The target is the pyocin activator protein PrtN.

Target sequence: MKIDTATALLIKYQTPTPLLTEVAQQYFPHIAERELKGRAARQDLPFPVFKIDKSKKAPYYVHLSALAAWIDKQQKAAENDFSAFS

Starting nanobody, numbered sequentially rather than by an antibody scheme: QVQLQESGGGLVQAGGSLRVSCAASGRSIRSLIVAWFRQAPGKEREFLAAMLLFDNTSYGDSVRGRFTISRDYAKNSVDLQLDGLRPEDTAVYYCAAQALPLDAGSSRRKLYWGQGTQVTVSS

Predicted complex (target, then binder):
Amino acid sequence: MKIDTATALLIKYQTPTPLLTEVAQQYFPHIAERELKGRAARQDLPFPVFKIDKSKKAPYYVHLSALAAWIDKQQKAAENDFSAFS
Amino acid sequence: QVQLQESGGGLVQAGGSLRVSCAASGRSIRSLIVAWFRQAPGKEREFLAAMLLFDNTSYGDSVRGRFTISRDYAKNSVDLQLDGLRPEDTAVYYCAAQALPLDAGSSRRKLYWGQGTQVTVSS
């Protein structure tokens, strides 16, 4: 009936490991790229990110399955909050 | 950061239909979870419907089957189609939105409210 979140993300990004900056543009457009990279470097994001190359200039990537799990958790919490407001 | 503006309310005869819209500015609706509520005089606010990410929807029991929530990406809005309206549906209709937080924990999500739009259903 509904496509699960991980499948939907895979269809959208065509890779199980998209760039962090592409994901953030879609879901966290309010966070400046410099702040996002800083959080990634400190491991201060609620989902894991990684580099393929150790260089400081190398981009960060996201595992879609981990991102999907985090999104599902936030949506369930928001749904519960909305229901509690009635 | 995020501002919501409702529109589309008005006066309608019983059995009629209206479409109310919740236009967001400051952020794409793709990154928002948007819900519709209503409040009639002397009553508590009632949850009607939510548009979750990836087109998932949730409906309150009292309106299931009569109201339909949808997105309009071109207008950056979340709309609620109100069908089969009854005098009991007379209320101010509000939208609310939550943005996904980067921080863990649901208690820290920021909530944004619109100003409301009046729907009046005459018998």

All structures and binding outcomes here come from computation, and none has been checked by experiment.

## Mutant 1: positions 27 and 54

With tyrosine in place of Arg27 in CDR1 and tryptophan in place of Phe54 in CDR2, the nanobody is a poorer predicted binder than its parent, the starting design. The parent's Arg27 lies against target His30, and its Phe54 nestles among target Thr5, Ala8, Leu9, Tyr27 and Ile71. Tryptophan may be too bulky there, but the mutant cannot be docked reliably, so the cause is uncertain.

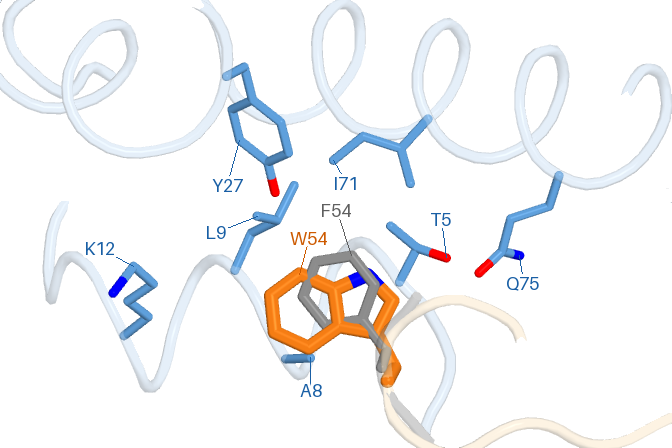
Tryptophan (orange) in place of Phe54 (gray), with target residues in blue, including Leu9, Tyr27 and Ile71. These views use one predicted model apiece and draw its polar contacts as dashes; the text goes by what most predictions agree on, which may be fewer bonds.

## Mutant 2: positions 56 and 100

Glycine in place of Asn56 in CDR2, with alanine in place of Leu100 in CDR3, makes binding less likely, by the model. Asn56 only grazes target Gln75, whereas Leu100 rests on target Trp70 and Gln74. Shortening the leucine would plausibly remove useful packing, though again there is no trustworthy complex to inspect.

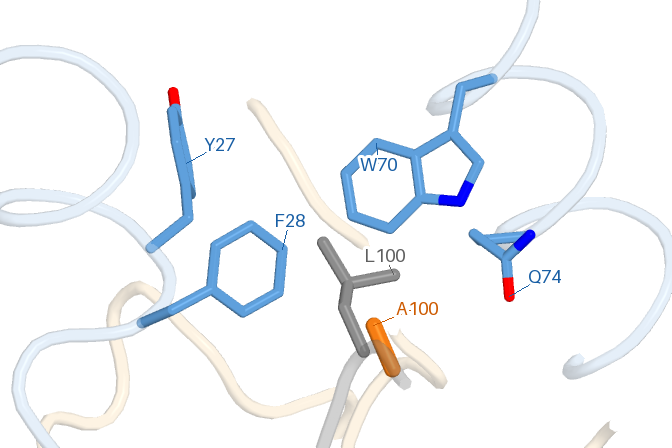
Alanine in place of Leu100, near target Trp70 and Gln74.

## Mutant 3: position 52

Tyrosine in place of Leu52 in CDR2 gives a far better predicted binder. Leucine reaches only target Glu79, while the ring spreads across Gln75, Ala78, Glu79 and Phe82. A broad aromatic face with a polar tip seems well suited to this partly polar, partly oily helix surface. Nearby, binder Asn56 gains a hydrogen bond to target Gln75. This mutant becomes the parent.

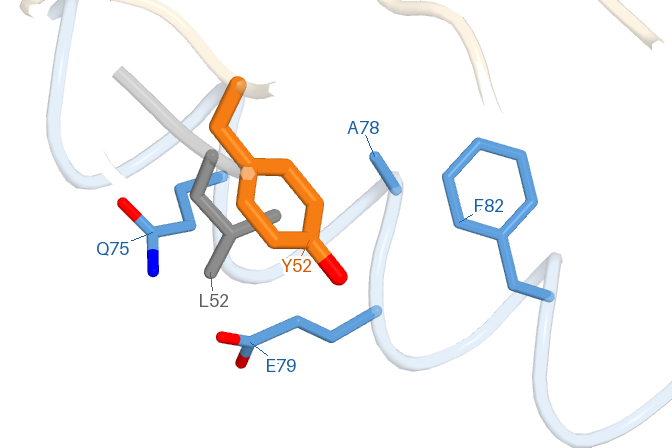
Tyrosine in place of Leu52, with target Gln75, Ala78, Glu79 and Phe82.

## Mutant 4: position 33

Leucine in place of Ile33 in CDR1 is predicted to be severely damaging. Isoleucine touches target Gln74, Ala78 and Phe82; leucine keeps only Ala78. Binder Arg30 also loses its hold on target Gln26. The side chains are isomers, so shape probably matters: isoleucine branches closer to the backbone and appears to fit this spot more snugly.

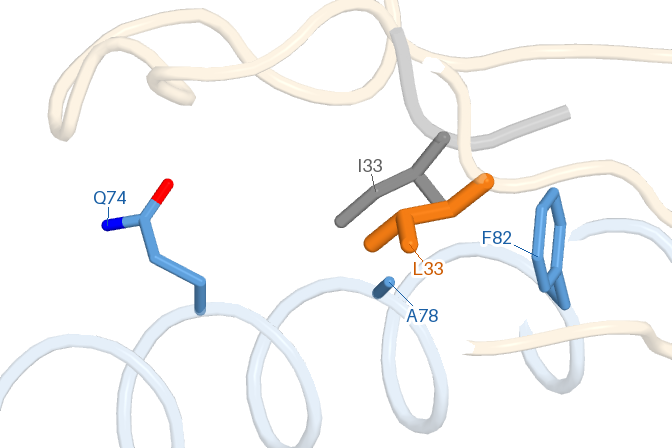
Leucine in place of Ile33, with target Gln74, Ala78 and Phe82.

## Mutant 5: positions 103 and 111

Two CDR3 swaps, histidine in place of Asp103 and tyrosine in place of Leu111, yield a mutant that is superior by the score. Asp103 forms a salt bridge with target Arg39 but sits close to the like charge of target Asp44. Histidine hydrogen-bonds to both, presumably easing the repulsion. Tyr111 keeps leucine's contact with target Phe85 and adds a hydrogen bond to Asp81. Either swap could account for the gain, and both pass into the new parent.

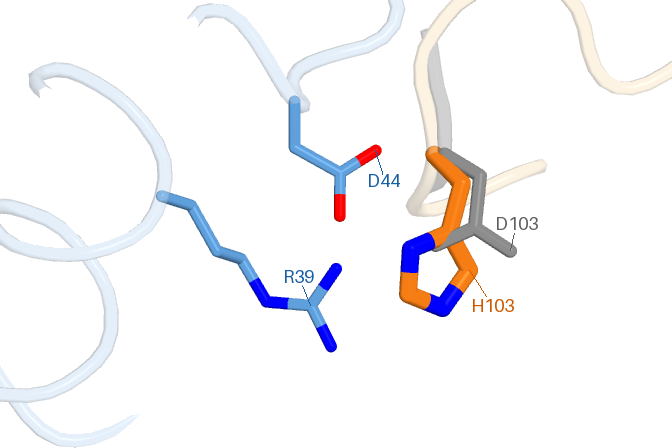
Histidine in place of Asp103, with target Arg39 and Asp44.

## Mutant 6: positions 58 and 102

Arginine in place of Ser58 in CDR2 and tyrosine in place of Leu102 in CDR3 are together predicted to be damaging. Serine has no stable partner, whereas arginine pairs with target Glu79. Tyr102 lies against target Phe28, Ile31 and Arg39, but lacks leucine's backbone hydrogen bond to Arg39. That loss may contribute, although the two swaps cannot be separated here.

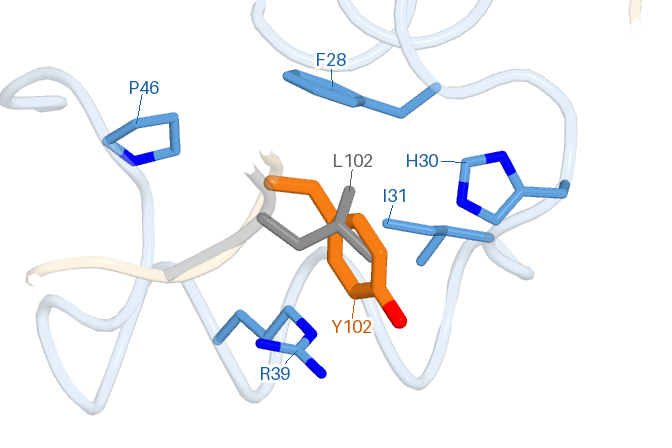
Tyrosine in place of Leu102, near target Phe28, Ile31 and Arg39.

## Mutant 7: positions 30 and 102

The mutant with tyrosine in place of Arg30 in CDR1 and alanine in place of Leu102 is inferior by the score. Alanine preserves both the contact with target Phe28 and the backbone bond to Arg39. Tyr30 leans on target Gln26 where arginine touches Pro29, and neighboring binder Ser31 loses its hydrogen bonds to target His30 and the Tyr27 backbone. A disturbed CDR1 is one possible explanation.

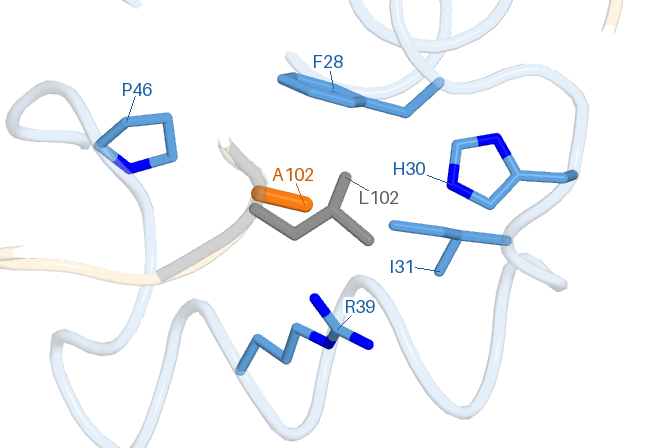
Alanine in place of Leu102, near target Phe28 and Arg39.

## Mutant 8: positions 27 and 111

Histidine in place of Arg27, together with tryptophan in place of Tyr111, gives a poorer predicted binder. His27 still meets target His30. Tryptophan retains tyrosine's contacts with target Asp81 and Phe85 and extends to Ala78 and Phe82. These contacts do not explain the decline, though binder Arg30 and Ser31 lose their links to target Pro29 and His30, respectively.

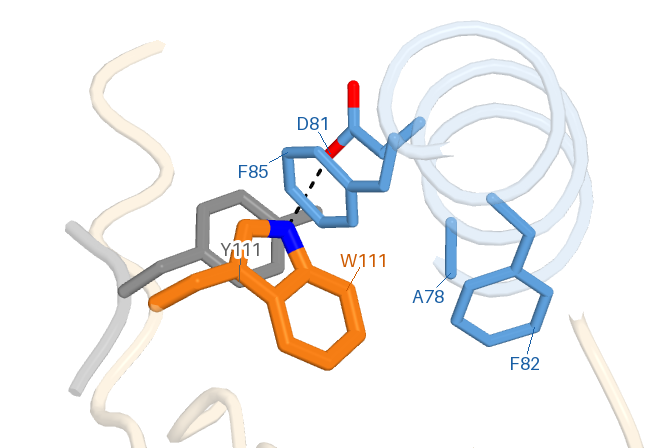
Tryptophan in place of Tyr111, with target Ala78, Asp81, Phe82 and Phe85.

## Mutant 9: positions 52 and 103

With phenylalanine in place of both Tyr52 and His103, the nanobody is less likely to bind, by the model. Phe52 keeps most of tyrosine's footprint but misses target Ala78. Phe103 rests against target Arg39, yet its ring cannot make histidine's hydrogen bonds to Arg39 and Asp44. A nonpolar group between charged residues looks unsuitable, though either swap may be costly.

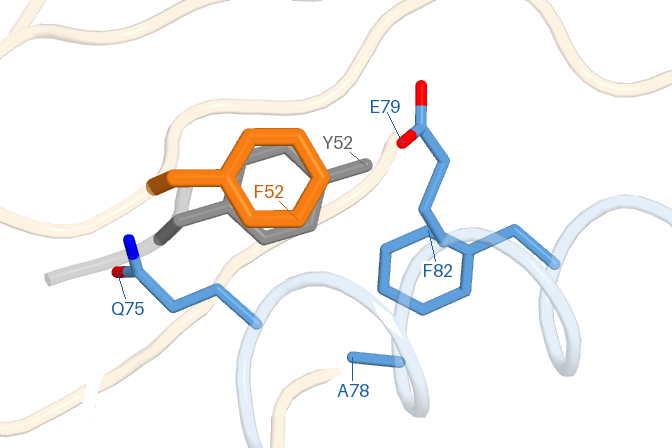
Phenylalanine in place of Tyr52, with target Gln75, Ala78, Glu79 and Phe82.

## Mutant 10: positions 50 and 53

In CDR2, leucine in place of Ala50 and glutamine in place of Leu53 produce a much poorer predicted binder. Leu50 adds target Glu79 to alanine's contact with Phe82, but may crowd a tight space. Gln53 keeps target Tyr27 and Ile71 while giving up Trp70 and Gln74, and its polar amide is probably a poor match for this largely hydrophobic patch.

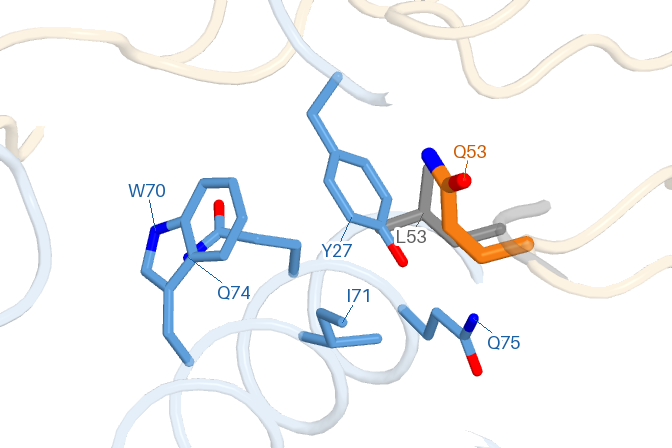
Glutamine in place of Leu53, near target Tyr27, Trp70, Ile71 and Gln74.

## Mutant 11: positions 30 and 52

Histidine in place of Arg30 and lysine in place of Tyr52 leave the mutant far inferior by the score. His30 trades arginine's contact with target Pro29 for a hydrogen bond to Gln26. Lysine forms a salt bridge with target Glu79 but no longer covers Ala78 or Phe82. Given mutant 3, the missing ring is a likely contributor, and a charge pair seems unable to replace it.

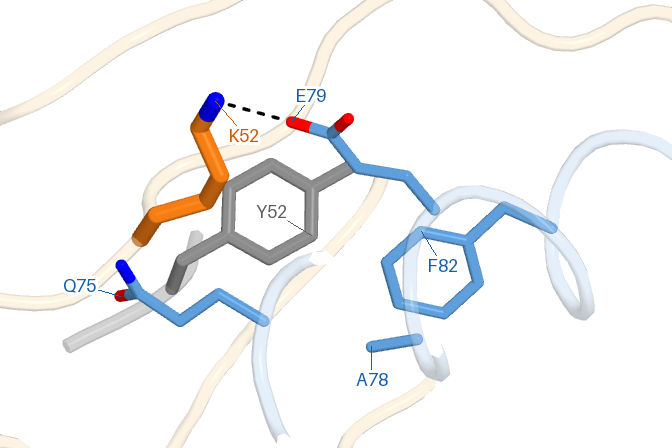
Lysine in place of Tyr52, with target Gln75, Ala78, Glu79 and Phe82.

## Mutant 12: positions 53 and 111

Valine in place of Leu53, combined with arginine in place of Tyr111, is predicted to be damaging. Valine is hydrophobic but shorter than leucine and, like glutamine, loses target Trp70 and Gln74. Arg111 still touches target Phe85 and replaces tyrosine's hydrogen bond to Asp81 with a salt bridge. Reduced packing may outweigh the new charge pair.

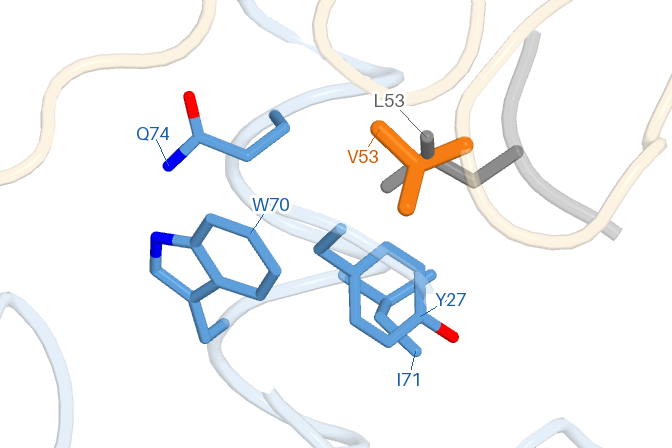
Valine in place of Leu53, with target Tyr27, Trp70, Ile71 and Gln74.

## Mutant 13: position 58

On its own, arginine in place of Ser58 makes a poorer predicted binder. It again forms a salt bridge with target Glu79 that serine cannot. Meanwhile, binder Phe54 shifts from target Ala8 toward Ile71, and binder Leu100 loses target Trp70. The bridge may not repay these shifts or the cost of immobilizing a long side chain. This swap could therefore explain mutant 6 without any penalty from Tyr102.

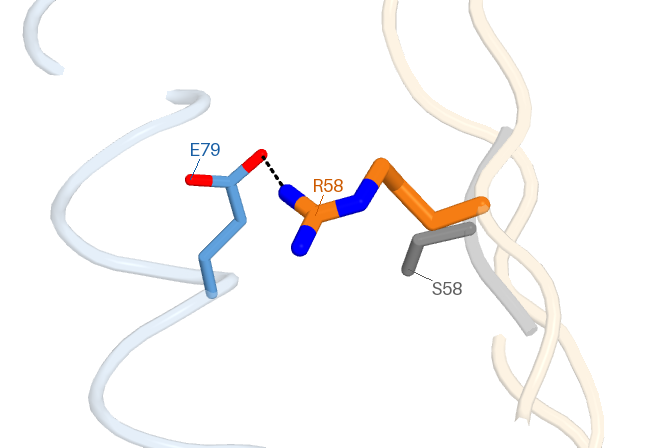
Arginine in place of Ser58, with target Glu79.

## Mutant 14: positions 98 and 99

Arginine in place of Gln98 and valine in place of Ala99, both in CDR3, are predicted to be advantageous. Neither parent residue touches the target consistently. The longer arginine reaches a hydrogen bond with target Gln74, while valine makes no lasting contact and could act through loop shape. Their shares of the gain are unknown, and both are carried forward in the new parent.

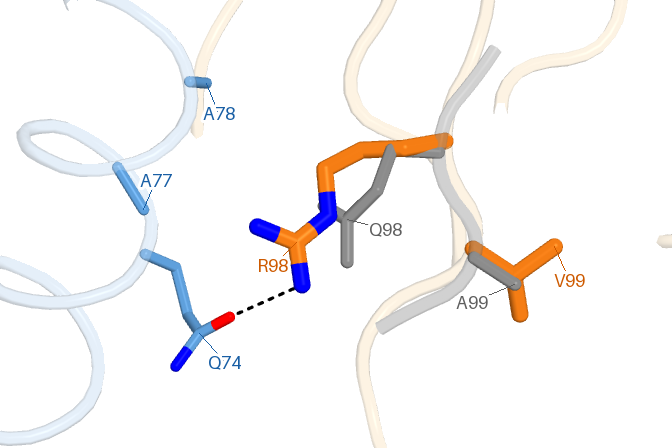
Arginine in place of Gln98 and valine in place of Ala99, near target Gln74, Ala77 and Ala78.

## Mutant 15: positions 30 and 31

The model rates the mutant with lysine in place of Arg30 and valine in place of Ser31 as less likely to bind. In this parent, Arg30 hydrogen-bonds to target Gln26 and lies against Pro29; lysine merely brushes Gln26. Valine touches target Pro29 but has no hydroxyl to continue serine's bond to the Tyr27 backbone. Keeping the positive charge is apparently not enough when these hydrogen bonds go.

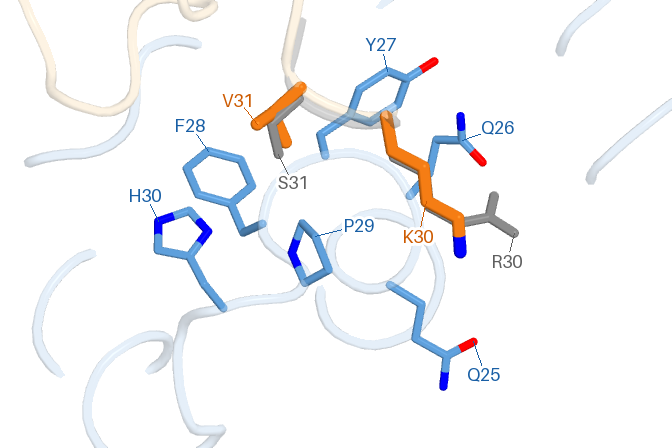
Lysine in place of Arg30 and valine in place of Ser31, near target Gln26, Tyr27 and Pro29.

## Mutant 16: positions 31 and 54

Glycine in place of Ser31 and histidine in place of Phe54 are predicted to be tolerated, leaving the mutant about level with the parent. Glycine gives up the bond to the target Tyr27 backbone. Histidine keeps phenylalanine's contacts with target Leu9 and Ile71, loses Lys12, and hydrogen-bonds to Tyr27. Gains and losses may cancel, and the parent is retained.

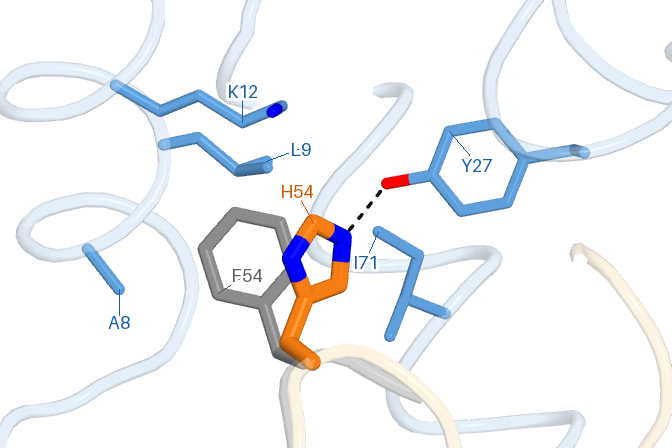
Histidine in place of Phe54, near target Leu9, Lys12, Tyr27 and Ile71.

## The resulting design

Mutant 14 is the best overall, a far better predicted binder than the starting nanobody, with a confidently modeled interface. It carries Tyr52, Arg98, Val99, His103 and Tyr111.

Final sequence: QVQLQESGGGLVQAGGSLRVSCAASGRSIRSLIVAWFRQAPGKEREFLAAMYLFDNTSYGDSVRGRFTISRDYAKNSVDLQLDGLRPEDTAVYYCAARVLPLHAGSSRRKYYWGQGTQVTVSS

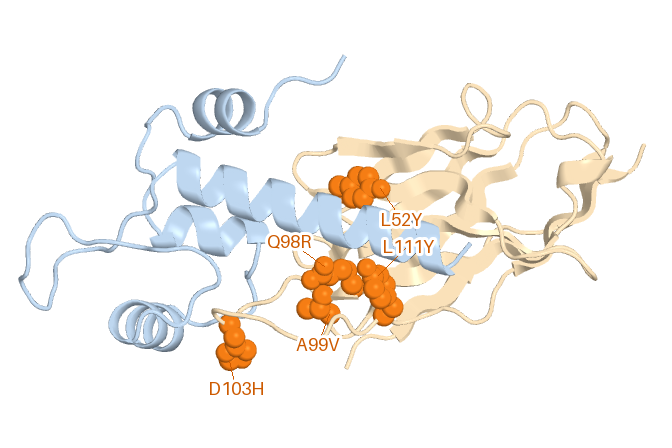
The final complex, with the target pale blue, the binder pale orange and the changed side chains as orange spheres.

## What PrtN asks of a binder

The predictions favor close packing along the target helix from Trp70 to Phe85. The clearest preferences, each isolated by a single swap, are tyrosine over leucine at binder position 52 and isoleucine over leucine at 33. Both cover target Ala78 and Phe82, helped around Phe82 by binder Ala50, Phe37 and Phe47.

Paired swaps suggest, less firmly, leucine at binder positions 53 and 100 for the patch around target Tyr27 and Trp70, and a modest ring at 54. Polar sites appear to favor hydrogen bonding: binder His103 by target Arg39 and Asp44, Tyr111 by Asp81, Arg98 by Gln74, and Arg30 by Gln26.

The predictions argue against shortening the leucines, adding bulk indiscriminately, or placing an acid beside target Asp44. Nor is a salt bridge automatically a gain: every mutant that adds one to target Glu79 is a poorer predicted binder than its parent.